How does a small helical protein grip a surface that is part oily, part charged and part bare backbone? This site on a GCN5 family acetyltransferase from Exiguobacterium mixes aromatic rings, acidic side chains and loops, and any polar group that a binder buries needs a partner to replace the water it loses.

Target: MIRQATSKDVRNIATLLEQKALSLKASGSSQWSAYLEQDIKQLVARDLEAGRLYVFEDQNELLGSVALLPSLEWDQSLWDDVEGLYIHRIVVSDRAKGRGVGRKLLEHAITVTEDEGEILRLDCLATNEFLNAYYASFGFVHQGTRDGFSIYEYERIEATA

Starting minibinder, 63 residues: MSEYDRLKERAEELVREFRKTLPPNSFPSPSEFAEFLEKRGIKISPEELKLAKQLLRQMYGSN

Predicted starting complex, target first:
């Protein structure tokens, strides 16, 4: 079940992020490498203060998380304007791989953003073929590449029959 | 070693020096990196700046 996170979820979300950062390090990636040297709980608390976090919970276990935030300074360095909402820190527990948790979290963020009539954006490393294809499959449209990152904006799906 | 490799190595050096100035448990912003460069009188090429920003975003960023 997807629900909005509260301050009570901060520790568990931080654990998800830490485990992913460890997995990324093991694969030789620089992504989130600084997370392992930081108090990730402070990062999560800042996200929660800045906007909204959603978690996927099953039988009182958090299996994934996503942040839906207004623009941060790093977003502003990639985009010419500061409009809309930005997807950040999508993470899925290794124990939940293959269950579509990431897909469900992303779809939830899209639904919330559409219901509010907001622009929805994200970015990923331009060389990450999997993520670029993944986001494109949801209807995110490539807007360019800045500083080695592909930037995407969700194209609102026309009301369908 | 290509010129690109030298630029990348320089960007990595600048990122390491910047990180030494950060308090514990910091997640820096682009403005903080810009201030670091300006305060130290560090001049870098556009390519070095791009590579340094890319690395910082990978290390500290949201994706």
């Amino acid at each position: 079940m997807i629900r909005q996170a509260t301050s009570k979820d901060v520790r568990n979300i931080a654990t998800l992020l830490e485990q992913k950062a460890l997995s990324l390090k093991a694969s030789g990636s620089s992504q989130w490498s600084a997370y392992l040297e930081q108090d990730i709980k402070q990062l999560v608390a800042r996200d929660l203060e800045a906007g909204r976090l959603y978690v996927f919970e099953d039988q009182n276990e958090l299996l994934g998380s996503v942040a839906l935030l207004p623009s941060l300074e790093w977003d502003q360095s990639l985009w010419d304007d500061v409009e809309g909402l930005y997807i950040h820190r999508i993470v899925v527990s290794d124990r939940a791989k293959g269950r579509g948790v990431g897909r469900k979290l992303l779809e939830h963020a899209i639904t919330v953003t559409e219901d509010e009539g907001e622009i929805l954006r994200l970015d990923c490393l331009a060389t990450n073929e999997f993520l670029n294809a993944y986001y494109a499959s949801f209807g995110f449209v490539h807007q360019g590449t800045r500083d080695g990152f592909s930037i995407y904006e969700y194209e609102r799906i026309e009301a369908t029959a | 070693m290509s010129e690109y490799d030298r630029l990348k190595e320089r960007a990595e050096e600048l990122v390491r020096e910047f990180r030494k100035t950060l308090p514990p448990n910091s997640f820096p912003s682009p403005s903080e990196f810009a201030e670091f460069l300006e305060k130290r009188g560090i001049k870098i090429s556009p390519e070095e700046l791009k590579l340094a920003k890319q690395l910082l975003r990978q290390m500290y960023g949201s994706n």

Every structure and binding outcome here is predicted, not measured. Each trial edits the binder and is compared with the parent, the best design up to that point.

## Trial 1: Loop and third helix

Is the binder with Phe27Trp + Gln54Leu weaker or stronger?

Result: Stronger, by prediction. In the binder's loop, Trp27 lays a larger ring against the same target residues as phenylalanine: Tyr35, Gln38 and Leu43. In the third helix, position 54 trades the target's Asp147 for Gly148 and Phe149. Extra nonpolar burial may help, though neither edit can be credited alone. Both carry forward.

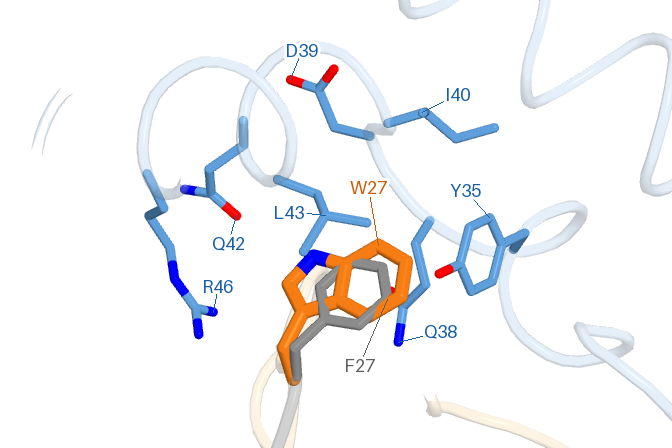
Phe27Trp, with the old side chain gray, the new one orange and target residues, including Tyr35, Gln38 and Leu43, blue. The close-ups each come from a single predicted structure, whose polar contacts are dashed; a bond that most other predictions lack is treated as absent in the text.

## Trial 2: The tail glycine

What happens to binding when the binder carries Gly61Thr?

Result: Binding probably deteriorates sharply. The backbone of Gly61 hydrogen-bonds to the target's Trp32 and Tyr35, whereas the variant cannot be placed reliably. Threonine's branched side chain may lack room, or forbid a backbone bend that glycine allows. The parent stays.

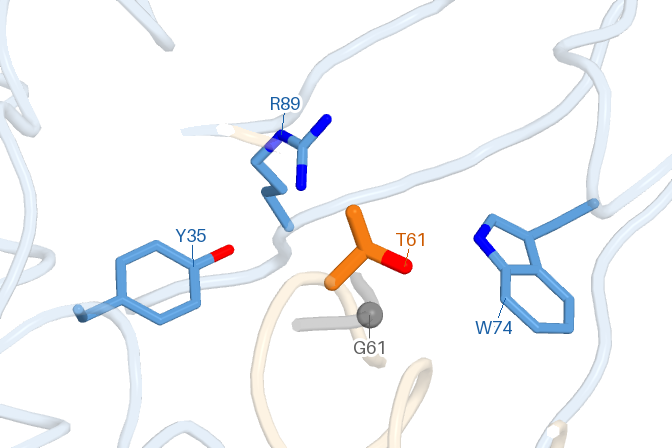
Gly61Thr beside the target's Tyr35, Trp74 and Arg89.

## Trial 3: A ring at 57

Does the Arg57Tyr variant still hold onto the target as well as before?

Result: No, it is predicted to hold on less well. From the third helix, Arg57 lies against the target's Trp74, Leu78 and Phe149, hydrogen-bonds to the Trp74 backbone and forms a salt bridge with Asp123. Tyrosine keeps only the packing against the two rings, suggesting that this is just part of arginine's job. Arginine remains.

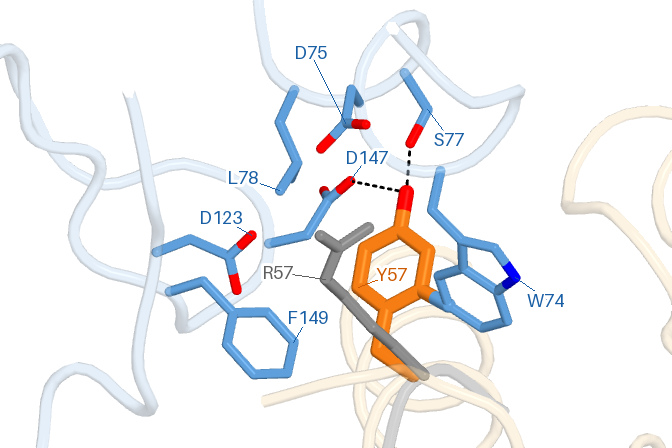
Arg57Tyr among the target's Trp74, Leu78, Asp123 and Phe149.

## Trial 4: Two loop acids

If the Asn25Glu + Ser26Asp variant were made, would it lose grip?

Result: Yes, its modelled grip loosens greatly. The parent's two loop residues hydrogen-bond with the target's Gln38 and Asp39; the variant finds no convincing bound arrangement. Repulsion from the target's Glu37 and Asp39 is a plausible cause. Neither edit is kept.

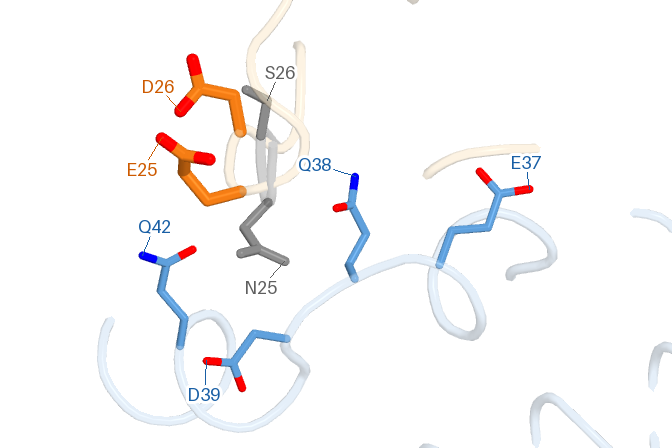
Asn25Glu + Ser26Asp, overlaid on the parent's pose, near the target's Glu37, Gln38 and Asp39.

## Trial 5: Positions 25 and 58

Weaker or stronger: the binder with Asn25Met + Gln58Asn?

Result: Much weaker, as computed. Met25 spreads onto the target's Gln42, Leu43 and Arg46 but gives up the hydrogen bond to its Asp39 backbone. In the third helix, the shorter Asn58 touches the target's Gln31 instead of Leu125. Elsewhere, the target's Glu73 loses its hydrogen bond to binder Ser29 and sits close to the like charge of binder Glu32. New packing apparently cannot offset these changes, and the parent stands.

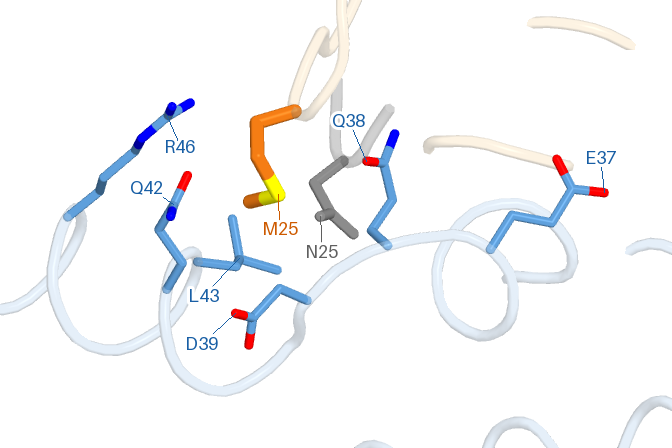
Asn25Met with the target's Gln38, Asp39, Gln42, Leu43 and Arg46.

## Trial 6: Positions 27, 54 and 58

What happens to binding with Trp27Phe + Leu54Lys + Gln58Met?

Result: It probably deteriorates. Phe27 keeps tryptophan's partners, Lys54 loses the target's Phe149, and Met58 adds contact with that ring and the target's Gln31. Binder Arg57 gains a salt bridge to target Asp147, while binder Ser29 and Pro30 lose interactions with target Glu73. Such mixed changes single out no culprit. All three edits are dropped.

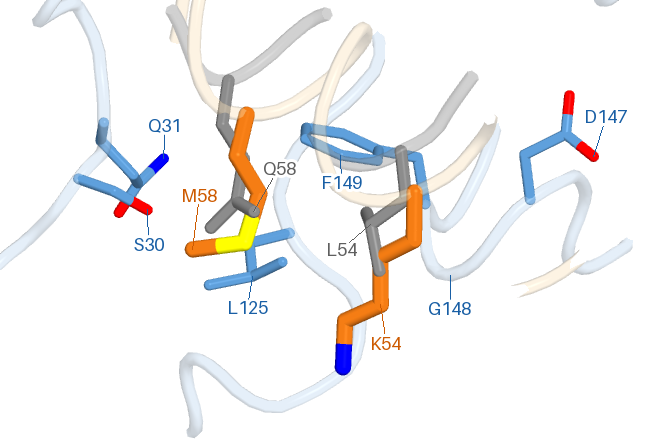
Gln58Met + Leu54Lys near the target's Gln31, Leu125, Gly148 and Phe149.

## Trial 7: A valine and two tryptophans

Does Pro30Val + Leu56Trp + Ser62Trp hold on as well as the parent?

Result: No, far less well in the prediction, with no dependable placement. In the parent, Pro30 of the second helix and Leu56 of the third both touch the target's Trp74, while the tail's Ser62 hydrogen-bonds to target His88 and Arg89. The tryptophans may crowd these spots, or losing proline may reshape the helix start. None is kept.

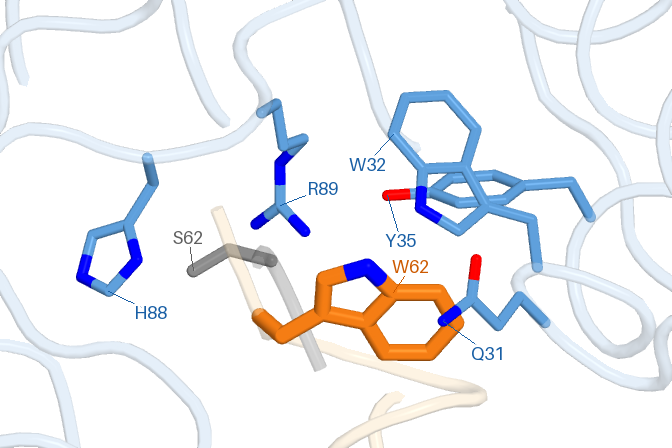
Ser62Trp beside the target's Trp32, Tyr35, His88 and Arg89.

## Trial 8: Three conservative swaps

Would Ser29Thr + Lys53Arg + Met59Ile cost the binder grip?

Result: No, its grip is expected to tighten. In the loop, Thr29 preserves the hydrogen bond to target Glu73. In the third helix, Arg53 keeps the salt bridge to target Asp147 and adds a hydrogen bond to target Ser77, while Ile59 adds packing to an existing backbone bond with target Ala34. Binder Trp27 also trades the target's Gln38 for Ala34 and Ile40. These additions seem to outweigh backbone bonds lost at binder Asn25 and Gly61. The edits carry forward together.

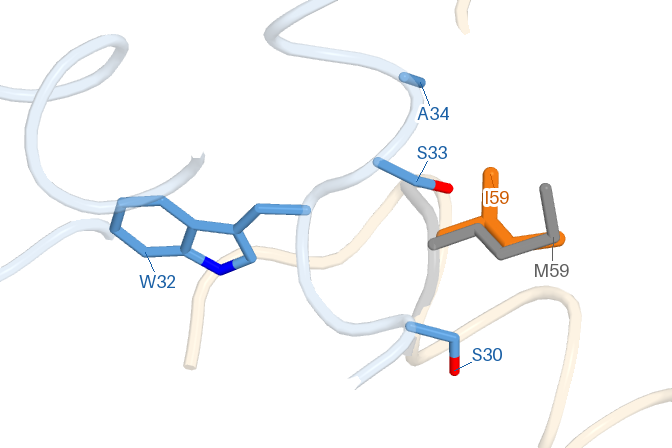
Met59Ile beside the target's Trp32, Ser33 and Ala34.

## Trial 9: Glycine at 54

Is the binder weaker or stronger with Leu54Gly?

Result: Stronger, the prediction says. Leucine rests against the target's Gly148 and Phe149; glycine only grazes Asp147 and Phe149. Losing packing normally costs something, as does putting glycine in a helix. But binder Gln58 now reaches the target's Phe149, so removing bulk may let a neighbour settle in. Gly54 joins the parent.

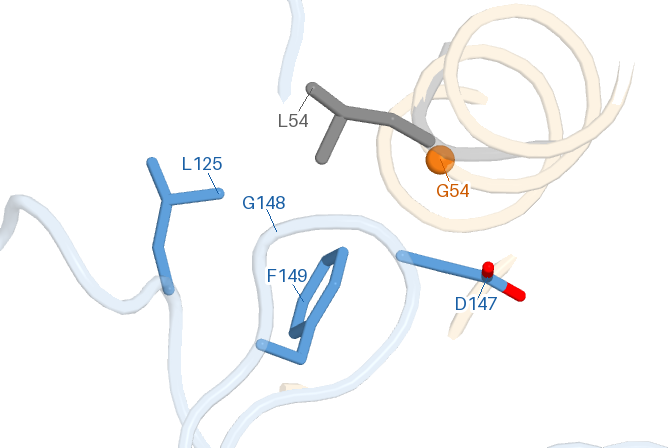
Leu54Gly facing the target's Asp147, Gly148 and Phe149.

## Trial 10: Serine at 50

What does Lys50Ser do to binding?

Result: Binding probably improves. This third-helix lysine hardly meets the target's Asp147, whereas serine hydrogen-bonds to it. A short, well-placed hydroxyl seems worth more than a flexible opposite charge that forms no salt bridge. Ser50 is kept.

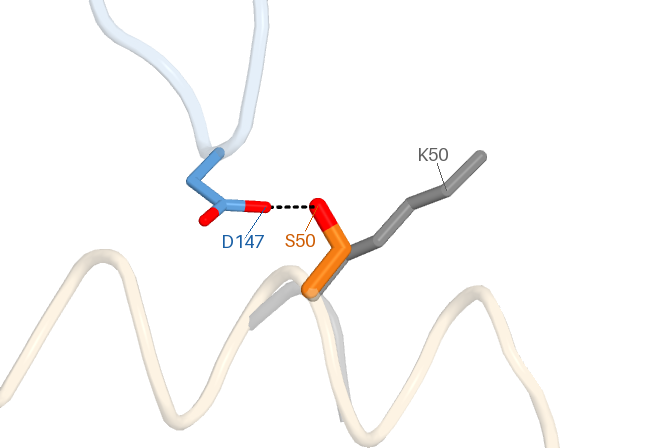
Lys50Ser next to the target's Asp147.

## Trial 11: Positions 57 and 59

Does the Arg57Leu + Ile59Ser variant hold on as well as before?

Result: No, its computed hold is far poorer, and no trustworthy complex emerges. Leucine cannot supply arginine's hydrogen bond to the target's Trp74 backbone, and serine offers less nonpolar surface to its Ala34. Either could matter. The parent is unchanged.

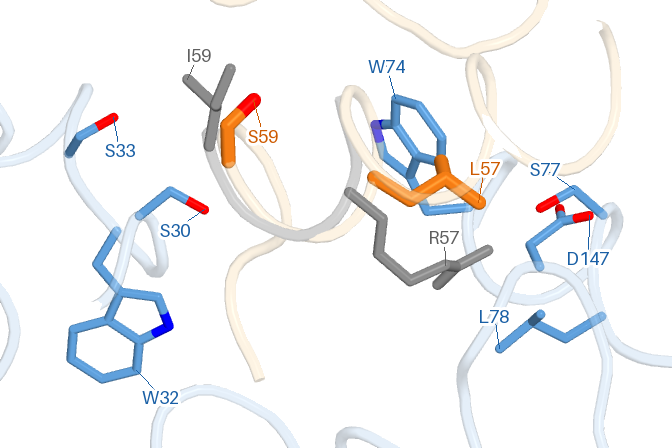
Arg57Leu + Ile59Ser, overlaid on the parent's pose, with the target's Trp32, Ser33, Trp74 and Leu78.

## Trial 12: Valine at 57

Would the binder lose grip with Arg57Val alone?

Result: Yes, its predicted grip loosens severely, leaving its position uncertain. Valine is probably too short to span the target's Trp74, Leu78 and Phe149 as arginine does, and its side chain cannot hydrogen-bond. The edit is discarded.

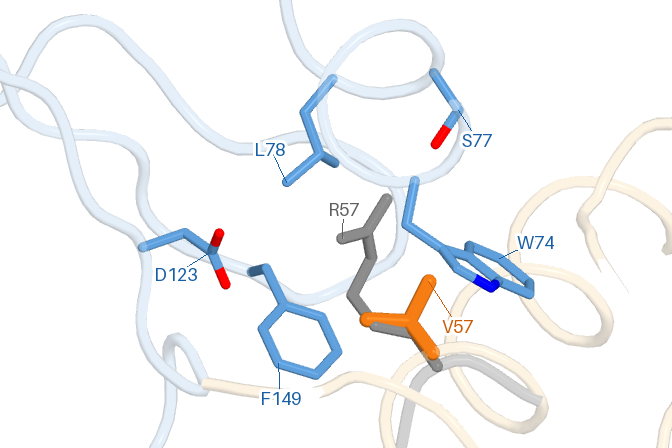
Arg57Val, overlaid on the parent's pose, among the target's Trp74, Leu78 and Phe149.

## Trial 13: Glutamate at 57

Weaker or stronger: the binder with Arg57Glu?

Result: Far weaker in the model, with no credible docking. Glutamate cannot donate arginine's hydrogen bond to the target's Trp74 backbone, and would presumably bring negative charge near its Asp123. Arg57 stays.

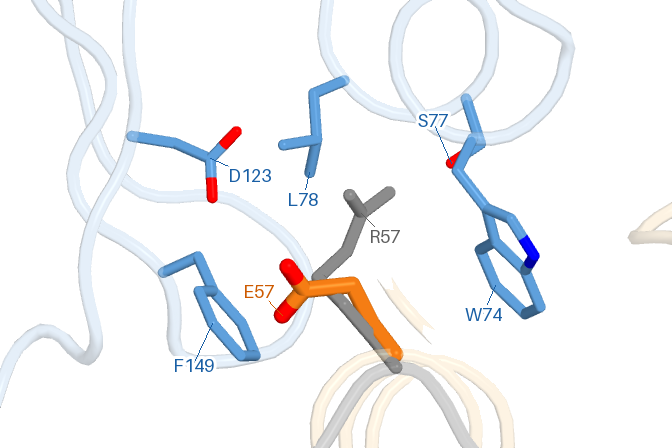
Arg57Glu, overlaid on the parent's pose, near the target's Trp74, Asp123 and Phe149.

## Trial 14: Aspartate at 58

What happens to binding when the binder carries Gln58Asp?

Result: It probably deteriorates. Aspartate retains glutamine's contacts with the target's Ser30, Gln31 and Trp32 but misses Leu125 and Phe149. Shorter reach is a likely reason, perhaps with a cost for the charge. Reach is no guarantee, though, since the trial containing Met58 also falls behind. Gln58 remains.

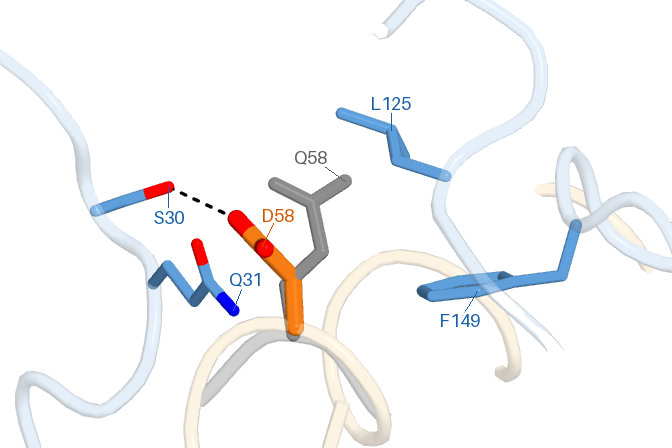
Gln58Asp with the target's Ser30, Gln31, Leu125 and Phe149.

## Trial 15: Two acids and a proline

Does Asn25Asp + Ser26Glu + Gln58Pro hold on as well as the parent?

Result: No, it is expected to hold much less well, and no clear binding mode appears. The acids replace loop residues that bond to the target's Gln38 and Asp39, and may be repelled there. Proline lacks a backbone NH and could distort the helix where it bonds to target Trp32. The causes cannot be separated, and the parent stands.

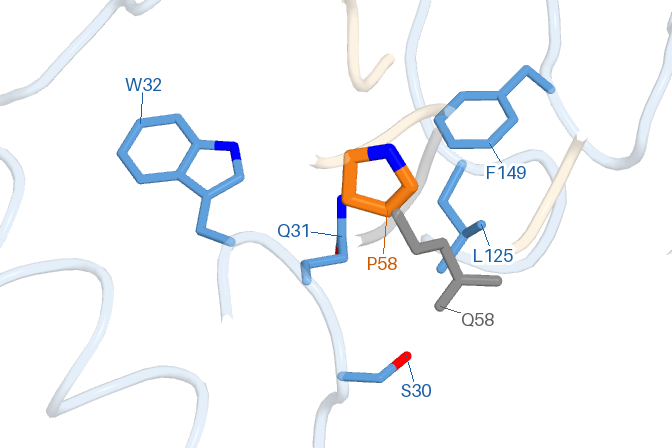
Gln58Pro, overlaid on the parent's pose, beside the target's Ser30, Gln31 and Trp32.

## Trial 16: Positions 53 and 57

If the Arg53Asn + Arg57Glu variant were made, would it lose grip?

Result: Yes, a large loss is predicted, with no reliable fit. Asparagine cannot keep Arg53's salt bridge to target Asp147, but Arg57Glu alone already brings a large loss, so the cost at 53 is unknown. Neither edit is kept.

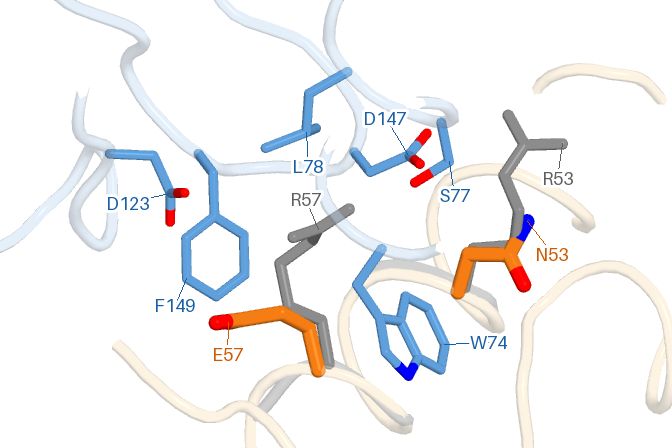
Arg53Asn + Arg57Glu, overlaid on the parent's pose, near the target's Trp74, Asp123 and Asp147.

## What does this target want?

The best design comes from trial 10 and is predicted to bind far better than the start, with a confidently modelled interface. It carries Phe27Trp + Ser29Thr + Lys50Ser + Lys53Arg + Gln54Gly + Met59Ile.

Final binder: MSEYDRLKERAEELVREFRKTLPPNSWPTPSEFAEFLEKRGIKISPEELSLARGLLRQIYGSN

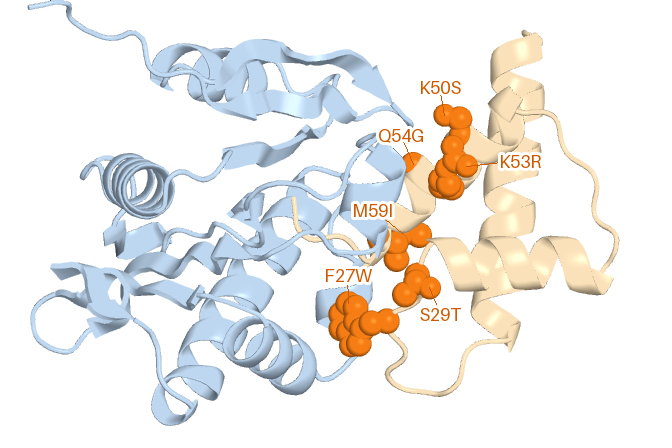
The final complex, with the target pale blue, the binder pale orange and side chains that differ from the start as orange spheres.

The predictions favor a binder anchored by its third helix and tail. Single edits support arginine at 57, combining a hydrogen-bond donor with a long reach across the target's Trp74, Leu78 and Phe149, and glutamine at 58, linking the target's Ser30 loop to Leu125 and Phe149. They also favor small residues nearby: serine at 50 to meet target Asp147, and glycine at 54 and 61.

Support for the binder's Trp27 and Ile59, on the nonpolar patch around target Ala34, comes only from combined edits. The same holds for Thr29 and Arg53, which face the target's Glu73 and Asp147.

The predictions argue against replacing the binder's Arg57, putting a short acid at 58 or adding a branched side chain at 61. More tentatively, since the edits come in groups, they disfavor acids at 25 and 26, proline at 58, and bulky rings at 56 and 62 together with the loss of Pro30.